# Designing a minibinder against RuvC

The target is the crossover junction endodeoxyribonuclease RuvC from Acidobacteriota.

Target sequence: MRILGIDPGSITTGYGIIDYERGRLALVDQGSISTPRGAELSERLGIIHEKLLVVIARTQPSSVAVETPFAGHNVKSLIQLAHARGVILLAIRSAQLEMFEYSPRSVKSAVVGYGGAEKEQVAKMVRMLLPGCASMKMTVDAADALAIAICHAHTAGTAARLKIRA

Starting binder sequence: MPPELSEEEIDAMSEDELYDYLYSRAPPSISEDTFRRMLEAFLGGIYSGTDDISDDGWEQVFEVLSSNPDAFRRFRELYLRR

Structure prediction before any mutation:
Amino acid sequence: MRILGIDPGSITTGYGIIDYERGRLALVDQGSISTPRGAELSERLGIIHEKLLVVIARTQPSSVAVETPFAGHNVKSLIQLAHARGVILLAIRSAQLEMFEYSPRSVKSAVVGYGGAEKEQVAKMVRMLLPGCASMKMTVDAADALAIAICHAHTAGTAARLKIRA
Amino acid sequence: MPPELSEEEIDAMSEDELYDYLYSRAPPSISEDTFRRMLEAFLGGIYSGTDDISDDGWEQVFEVLSSNPDAFRRFRELYLRR
Repeated sequence: MRILGIDPGSITTGYGIIDYERGRLALVDQGSISTPRGAELSERLGIIHEKLLVVIARTQPSSVAVETPFAGHNVKSLIQLAHARGVILLAIRSAQLEMFEYSPRSVKSAVVGYGGAEKEQVAKMVRMLLPGCASMKMTVDAADALAIAICHAHTAGTAARLKIRA
Repeated sequence: MPPELSEEEIDAMSEDELYDYLYSRAPPSISEDTFRRMLEAFLGGIYSGTDDISDDGWEQVFEVLSSNPDAFRRFRELYLRR
């Protein structure tokens, strides 16, 4: 199955696409969507939406995983994040893709085994789990997006195995 | 600290030899049973049956794997073939 992971942000949105098959993870693509310095919010949201649709069209994922906001953001930052999330959700819906949401703690637990892990530890494990990724230039946002995709791959794989054993 | 293995040495090792190498790098406080369960979680994404493992235990095993990335990657490659 092909999974698109998205790390939403109003200034920079990370994305990562992986293929998952019985514990095997393969990198398909990764990157970030940056908006111009000084651009108004509506213009930034338009760029995020447009470029995300291009990524979806190019990579053809079967499902999308997105990180939920966490309570540590201040109100202004949370509002800006919510705007970016809105256009991202619209793009996913417009492409008729199934979406799954994960908390930051769930992502960390699924990648490095515990929810209190530092982002650096998560990014390091992402590079170790994806063949060909070790020397690749990768933004923090792209690494976070790949971690979200891996979280979904592992969560879906675990749920399927538990159903069989029941 | 023992020297790191070369790529040629790692490529020549069996799955069992790679496991033994990785476990040899773990702190003495980590039991083999704990190490094996955590390693299997990192390899297959199966975290059920690991609720008794502390955050410190996870971090210690993560440090072993991240300090020996070529051995971990090769072990994972062999492990997943089956």

All structures and effects on binding here are computed predictions, presumably reasonable but never measured.

## Candidate 1

Problem: What does L43Y+S66Y, in binder helices 3 and 4, do to the starting design?

Solution: The modelled interface deteriorates. Neither version can be placed reliably on the target, so contacts offer no explanation. The starting design remains the current lead.

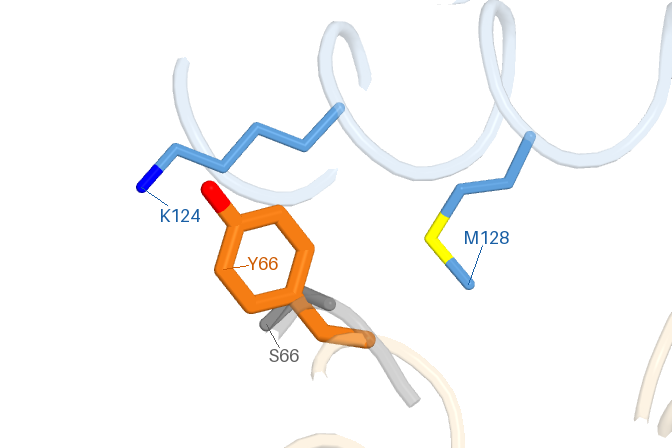
S66Y near target K124 and M128, with the old side chain gray, the new one orange and target residues blue. Dashes in these pictures mark polar contacts in a single prediction; the text goes by what most predictions agree on, which may be fewer bonds.

## Candidate 2

Problem: How does E63W, in helix 4, fare?

Solution: It makes the modelled interface deteriorate and is dropped. An acid becomes a bulky aromatic, but the binder's placement stays too uncertain to reveal a cause.

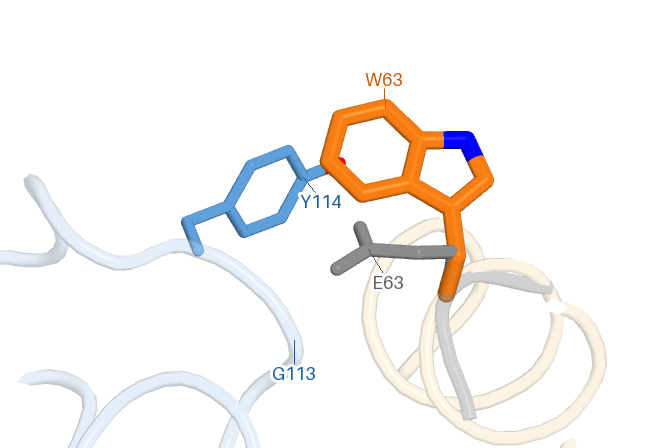
E63W near target G113 and Y114, with the old binder laid onto the new pose.

## Candidate 3

Problem: What follows from F62Y+E77Q, which adds a hydroxyl in helix 4 and removes a charge in helix 5?

Solution: Again the modelled interface deteriorates, with no dependable pose to interpret. The starting design stays.

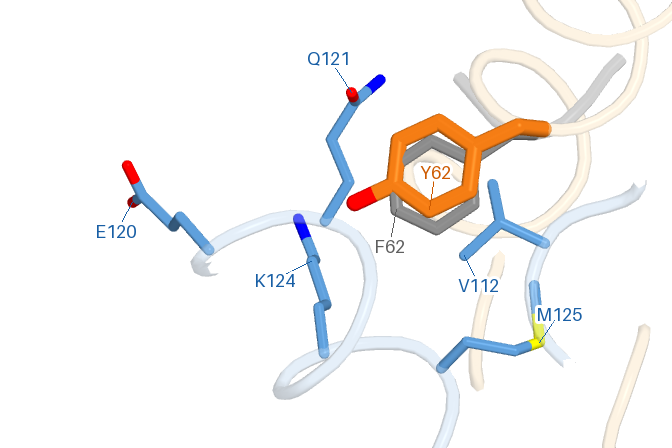
F62Y among target V112, Q121, K124 and M125.

## Candidate 4

Problem: What happens when Y47F removes a hydroxyl from a binder loop?

Solution: The modelled interface improves, and this becomes the current lead. The binder now has a credible pose, with F47 against target A110 and G113. These small residues plausibly suit a plain ring better than one whose hydroxyl needs water or a polar partner.

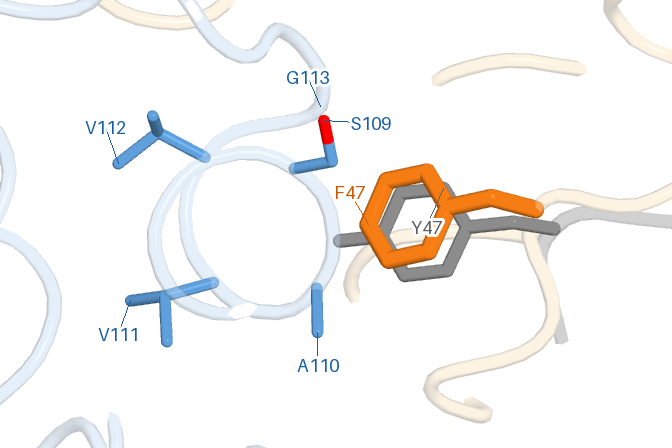
Y47F beside target residues S109 through G113.

## Candidate 5

Problem: Does S66A, in helix 4, make a difference?

Solution: The modelled interface is essentially unchanged, so the current lead keeps serine. Both side chains rest against target K124, suggesting that the hydroxyl adds little.

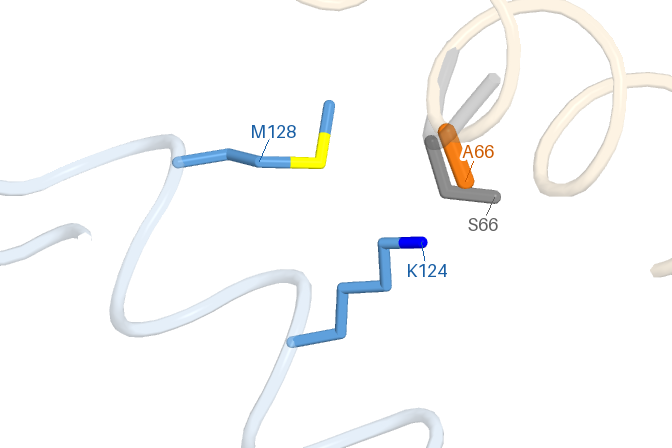
S66A beside target K124 and M128.

## Candidate 6

Problem: What comes of F47W+E59A?

Solution: The pair makes the modelled interface deteriorate and is discarded. Binder F47 meets target A110 and G113 in the current lead, and binder E59 meets target Y114, but the candidate has no reliable pose. Tryptophan may be too large, or alanine too short.

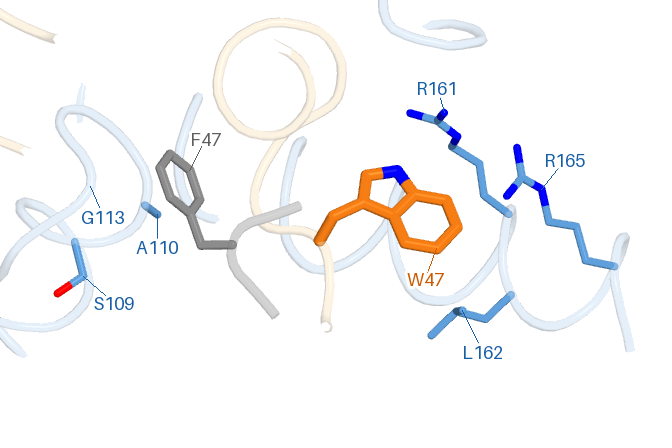
F47W near target S109, A110, G113 and R161.

## Candidate 7

Problem: How does the design respond to Y19F+I46N, in helix 2 and the loop after helix 3?

Solution: Its modelled interface deteriorates, and the current lead stands. Beforehand, binder Y19 lies against target I164 and binder I46 grazes target A159; afterwards, the placement is uncertain. Either the lost hydroxyl or the more polar loop could be responsible.

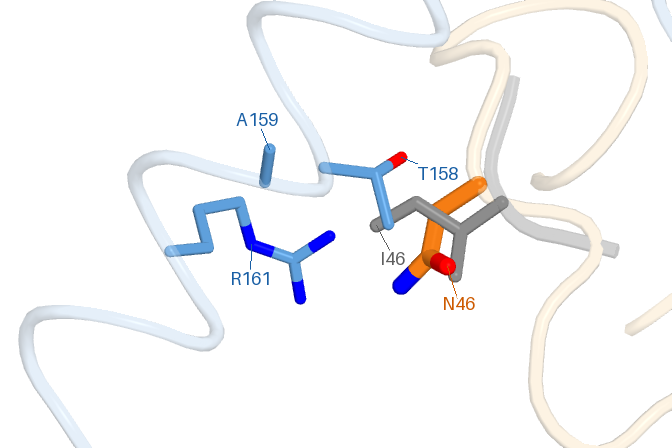
I46N near target T158, A159 and R161.

## Candidate 8

Problem: What does E59K+F62Y+R73I+R81A do across helices 4 and 5?

Solution: The modelled interface improves, and all four replacements enter the current lead. Binder I73 rests on target M128, a natural hydrophobic pairing, where arginine has no steady contact. Binder Y62 keeps target V112, Q121 and M125 but leaves K124. Binder K59 still meets target Y114, and binder A81 still only brushes target R24.

Elsewhere, binder S66 gains a backbone hydrogen bond to target K124, binder P69 reaches target M128, and binder R76 hydrogen-bonds to the backbone of target L129. Binder Y19, R36 and L39 lose target I164. No single replacement can take the credit.

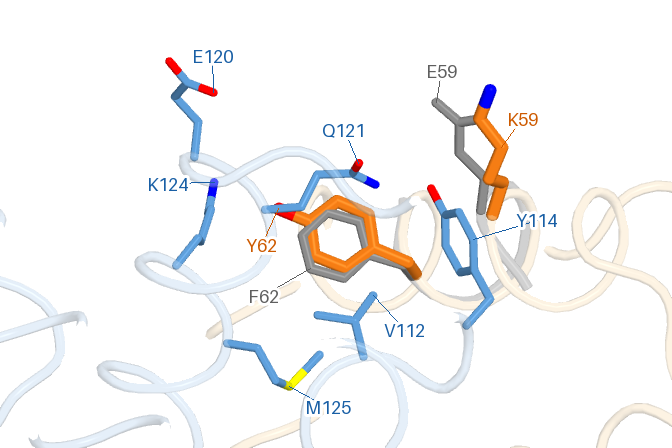
F62Y and E59K near target V112, Y114, Q121 and M125.

## Candidate 9

Problem: What is the effect of L65K, in helix 4?

Solution: The modelled interface deteriorates sharply, so leucine stays. Binder L65 only skims target M125 and M128, yet lysine leaves no trustworthy pose. A charge may be costly beside those methionines, or may disturb the binder's own packing.

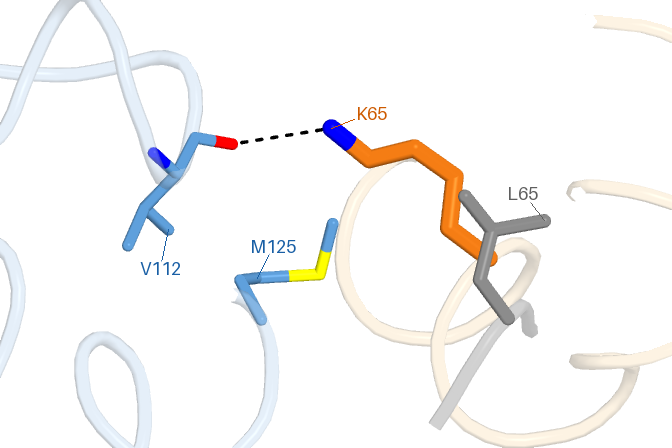
L65K near target V112 and M125.

## Candidate 10

Problem: How does W58K+E63D, in the same helix, compare with the current lead?

Solution: The modelled interface improves greatly, and both replacements are carried forward. Like tryptophan, binder K58 lies against target G113 and Y114 and hydrogen-bonds to the G113 backbone. Binder position 63 has no steady contact either way.

The pose shifts, however: binder F47 adds target V111 and V112, and binder F72 adds target M125. A flexible lysine might allow closer seating while still donating a hydrogen bond, though its effect is not isolated.

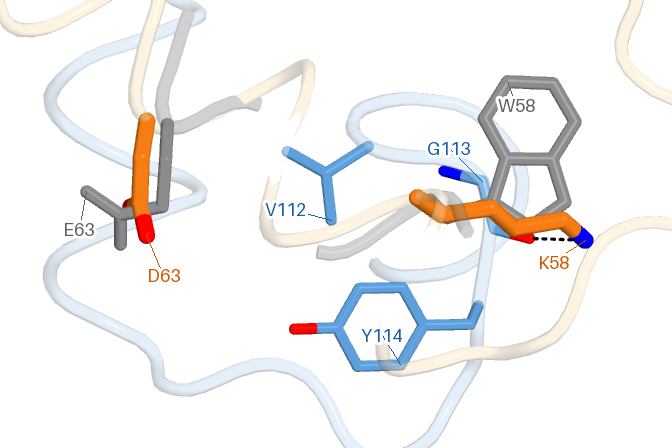
W58K and E63D with target V112, G113 and Y114.

## Candidate 11

Problem: What if Y62D exchanges a ring for a short acid?

Solution: A large deterioration of the modelled interface follows, and tyrosine is retained. Binder Y62 covers target V112, Q121 and M125 and hydrogen-bonds to the Q121 backbone. With aspartate no clear pose emerges, probably because it cannot fill this largely nonpolar site and brings a charge into it.

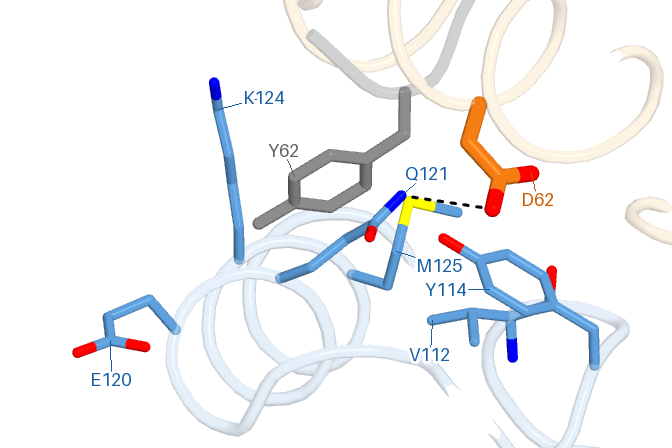
Y62D among target V112, Q121, K124 and M125.

## Candidate 12

Problem: How does S66A behave now that the pose has shifted?

Solution: The modelled interface holds about level, and the replacement is not adopted. Binder A66 still touches target K124 but loses the backbone hydrogen bond to it, apparently at little cost.

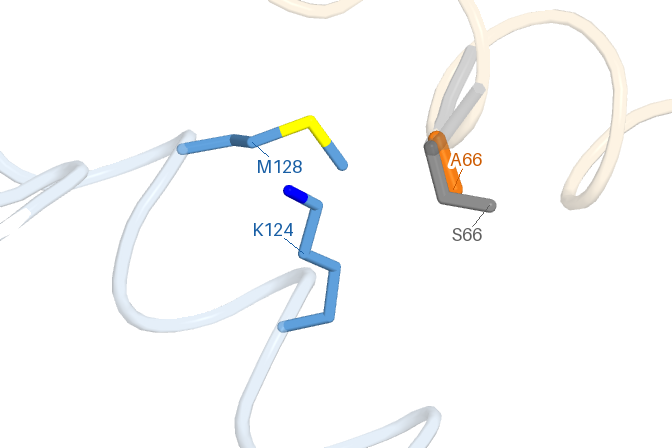
S66A next to target K124 and M128.

## Candidate 13

Problem: What about the broader set S6T+E7A+D33E+S66A?

Solution: Little changes in the modelled interface, and the current lead stays. Binder positions 6, 7 and 33, in a loop, helix 1 and helix 3, have no lasting target contact before or after. Binder A66 again keeps its packing against target K124 without the hydrogen bond.

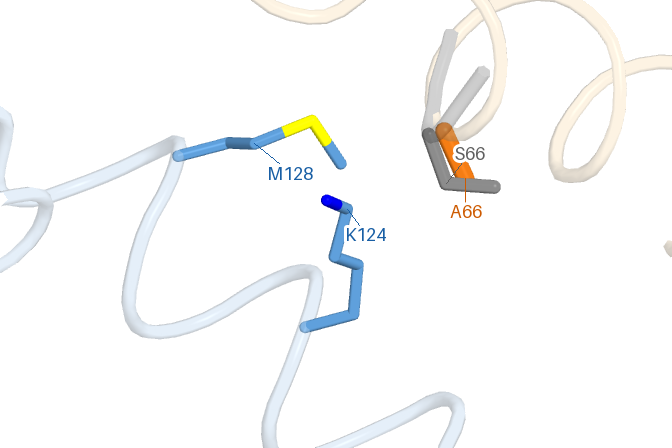
S66A with target K124 and M128.

## Candidate 14

Problem: What results from F72Y+A81F, in helix 5?

Solution: The modelled interface deteriorates, and neither is kept. Binder F81 makes fuller contact with target R24 than alanine does. However, binder Y72 loses target M125, keeping only M128, and binder R76 loses its hydrogen bond to target L129. A hydroxyl may fit poorly among the methionines, though A81F could also contribute.

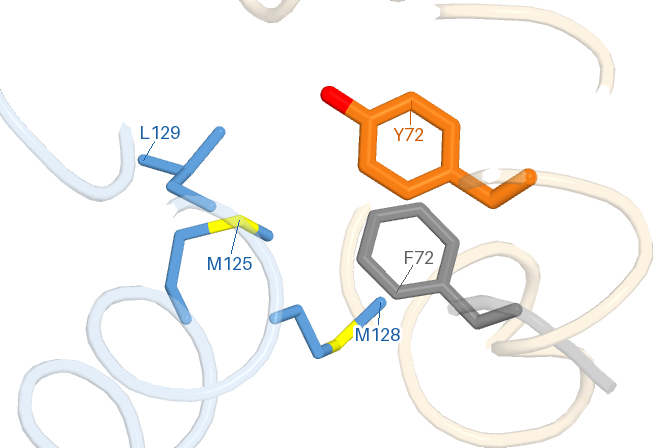
F72Y beside target M125, M128 and L129.

## Candidate 15

Problem: How do the two isoleucines of F47I+L80I perform?

Solution: With them the modelled interface deteriorates severely, so both are dropped. Binder F47 spans target A110 through G113, whereas I47 merely grazes target S109. Binder K58 loses its hydrogen bond to target G113, and binder F72 loses target M125. In helix 5, binder I80 preserves leucine's packing and backbone hydrogen bond with target R24, so suspicion falls on position 47.

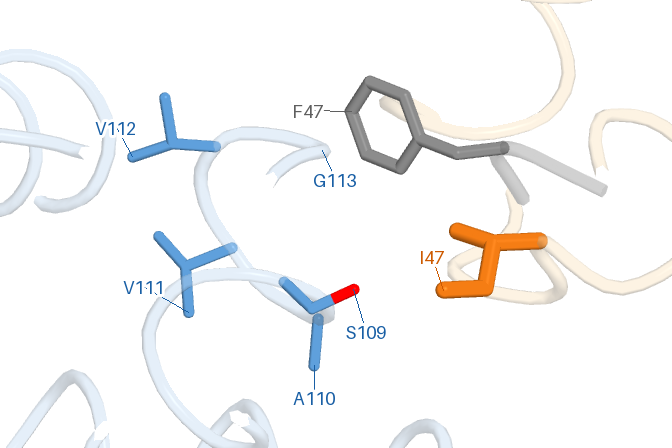
F47I beside target residues S109 through G113.

## Candidate 16

Problem: What does I30V+S66A do?

Solution: It improves the modelled interface and becomes the current lead. Binder loop position 30 has no steady target contact with either residue, and binder A66 stays against target K124 without the hydrogen bond. Since S66A alone is neutral, I30V appears to matter, by itself or in combination, but the contacts do not show why.

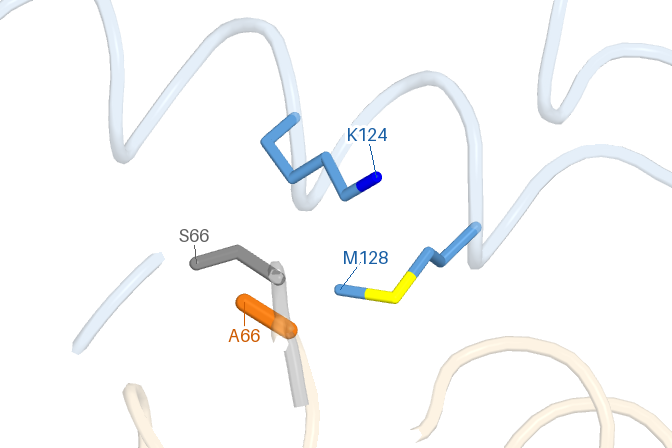
S66A near target K124 and M128.

## Candidate 17

Problem: Where does I46L+Y62I+I73V+R76E take the design?

Solution: The modelled interface deteriorates greatly, and the set is rejected. In the current lead, binder I46 meets target R161, binder Y62 covers target V112, Q121 and M125, and binder I73 meets target M128. Binder R76 hydrogen-bonds to the backbones of target G23 and L129.

The candidate cannot be placed reliably. Losing the ring is a plausible cause, as is glutamate's inability to donate arginine's hydrogen bonds, but the four effects cannot be separated.

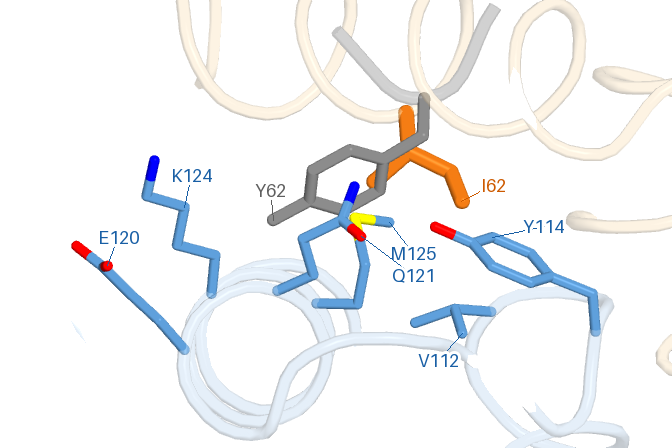
Y62I among target V112, Q121, K124 and M125.

## Candidate 18

Problem: What does F47I do on its own?

Solution: The modelled interface deteriorates steeply, and phenylalanine stays. Packing across target A110 through G113 gives way to glancing contacts with S109, A110 and G113, and a new contact between binder Y79 and target I164 does not compensate. A branched side chain seems unable to cover this stretch as a flat ring does.

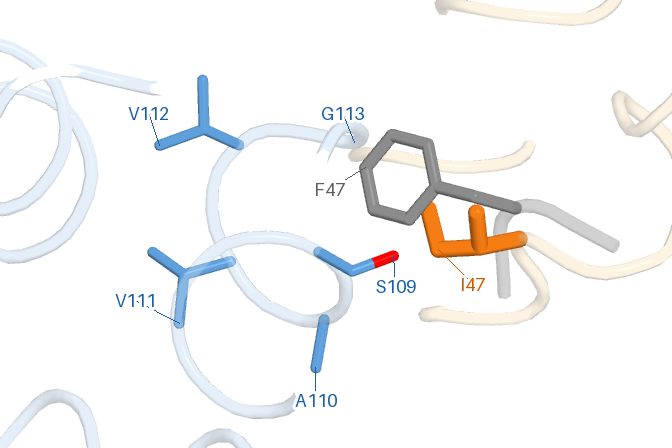
F47I with target S109, A110, V111, V112 and G113.

## What this target wants from a binder

The best design is candidate 16, which carries I30V+Y47F+W58K+E59K+F62Y+E63D+S66A+R73I+R81A. Its modelled interface is greatly improved over the start and is predicted with confidence.

Final binder sequence: MPPELSEEEIDAMSEDELYDYLYSRAPPSVSEDTFRRMLEAFLGGIFSGTDDISDDGKKQVYDVLASNPDAFIRFRELYLAR

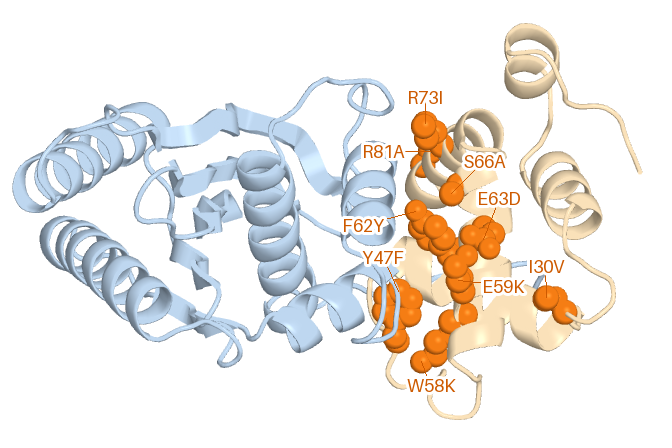
The whole final complex, with the target pale blue, the binder pale orange and side chains that differ from the start as orange spheres.

The predictions favor aromatic cover over the target's A110 to G113 stretch and M125. On the binder, that means phenylalanine at 47, where tyrosine and isoleucine each do worse, and a ring at 62, where tyrosine also hydrogen-bonds to the backbone of target Q121. Nonpolar binder F72 and I73 appear to suit target M128, with leucine at 65 nearby.

Around this patch, the favored design donates hydrogen bonds to the target's backbone, from binder K58 to target G113 and from binder R76 to target G23 and L129, although neither position is tested alone. Binder Y19, R36, L39, E40 and F75 gather around target I164, and binder D20 forms a salt bridge with target R165. Binder position 66 accepts serine or alanine.

The predictions most clearly disfavor isoleucine at 47, aspartate at 62 and lysine at 65. Tryptophan at 47, isoleucine at 62, tyrosine at 72 and glutamate at 76 also deserve caution, though that evidence comes only from combined replacements.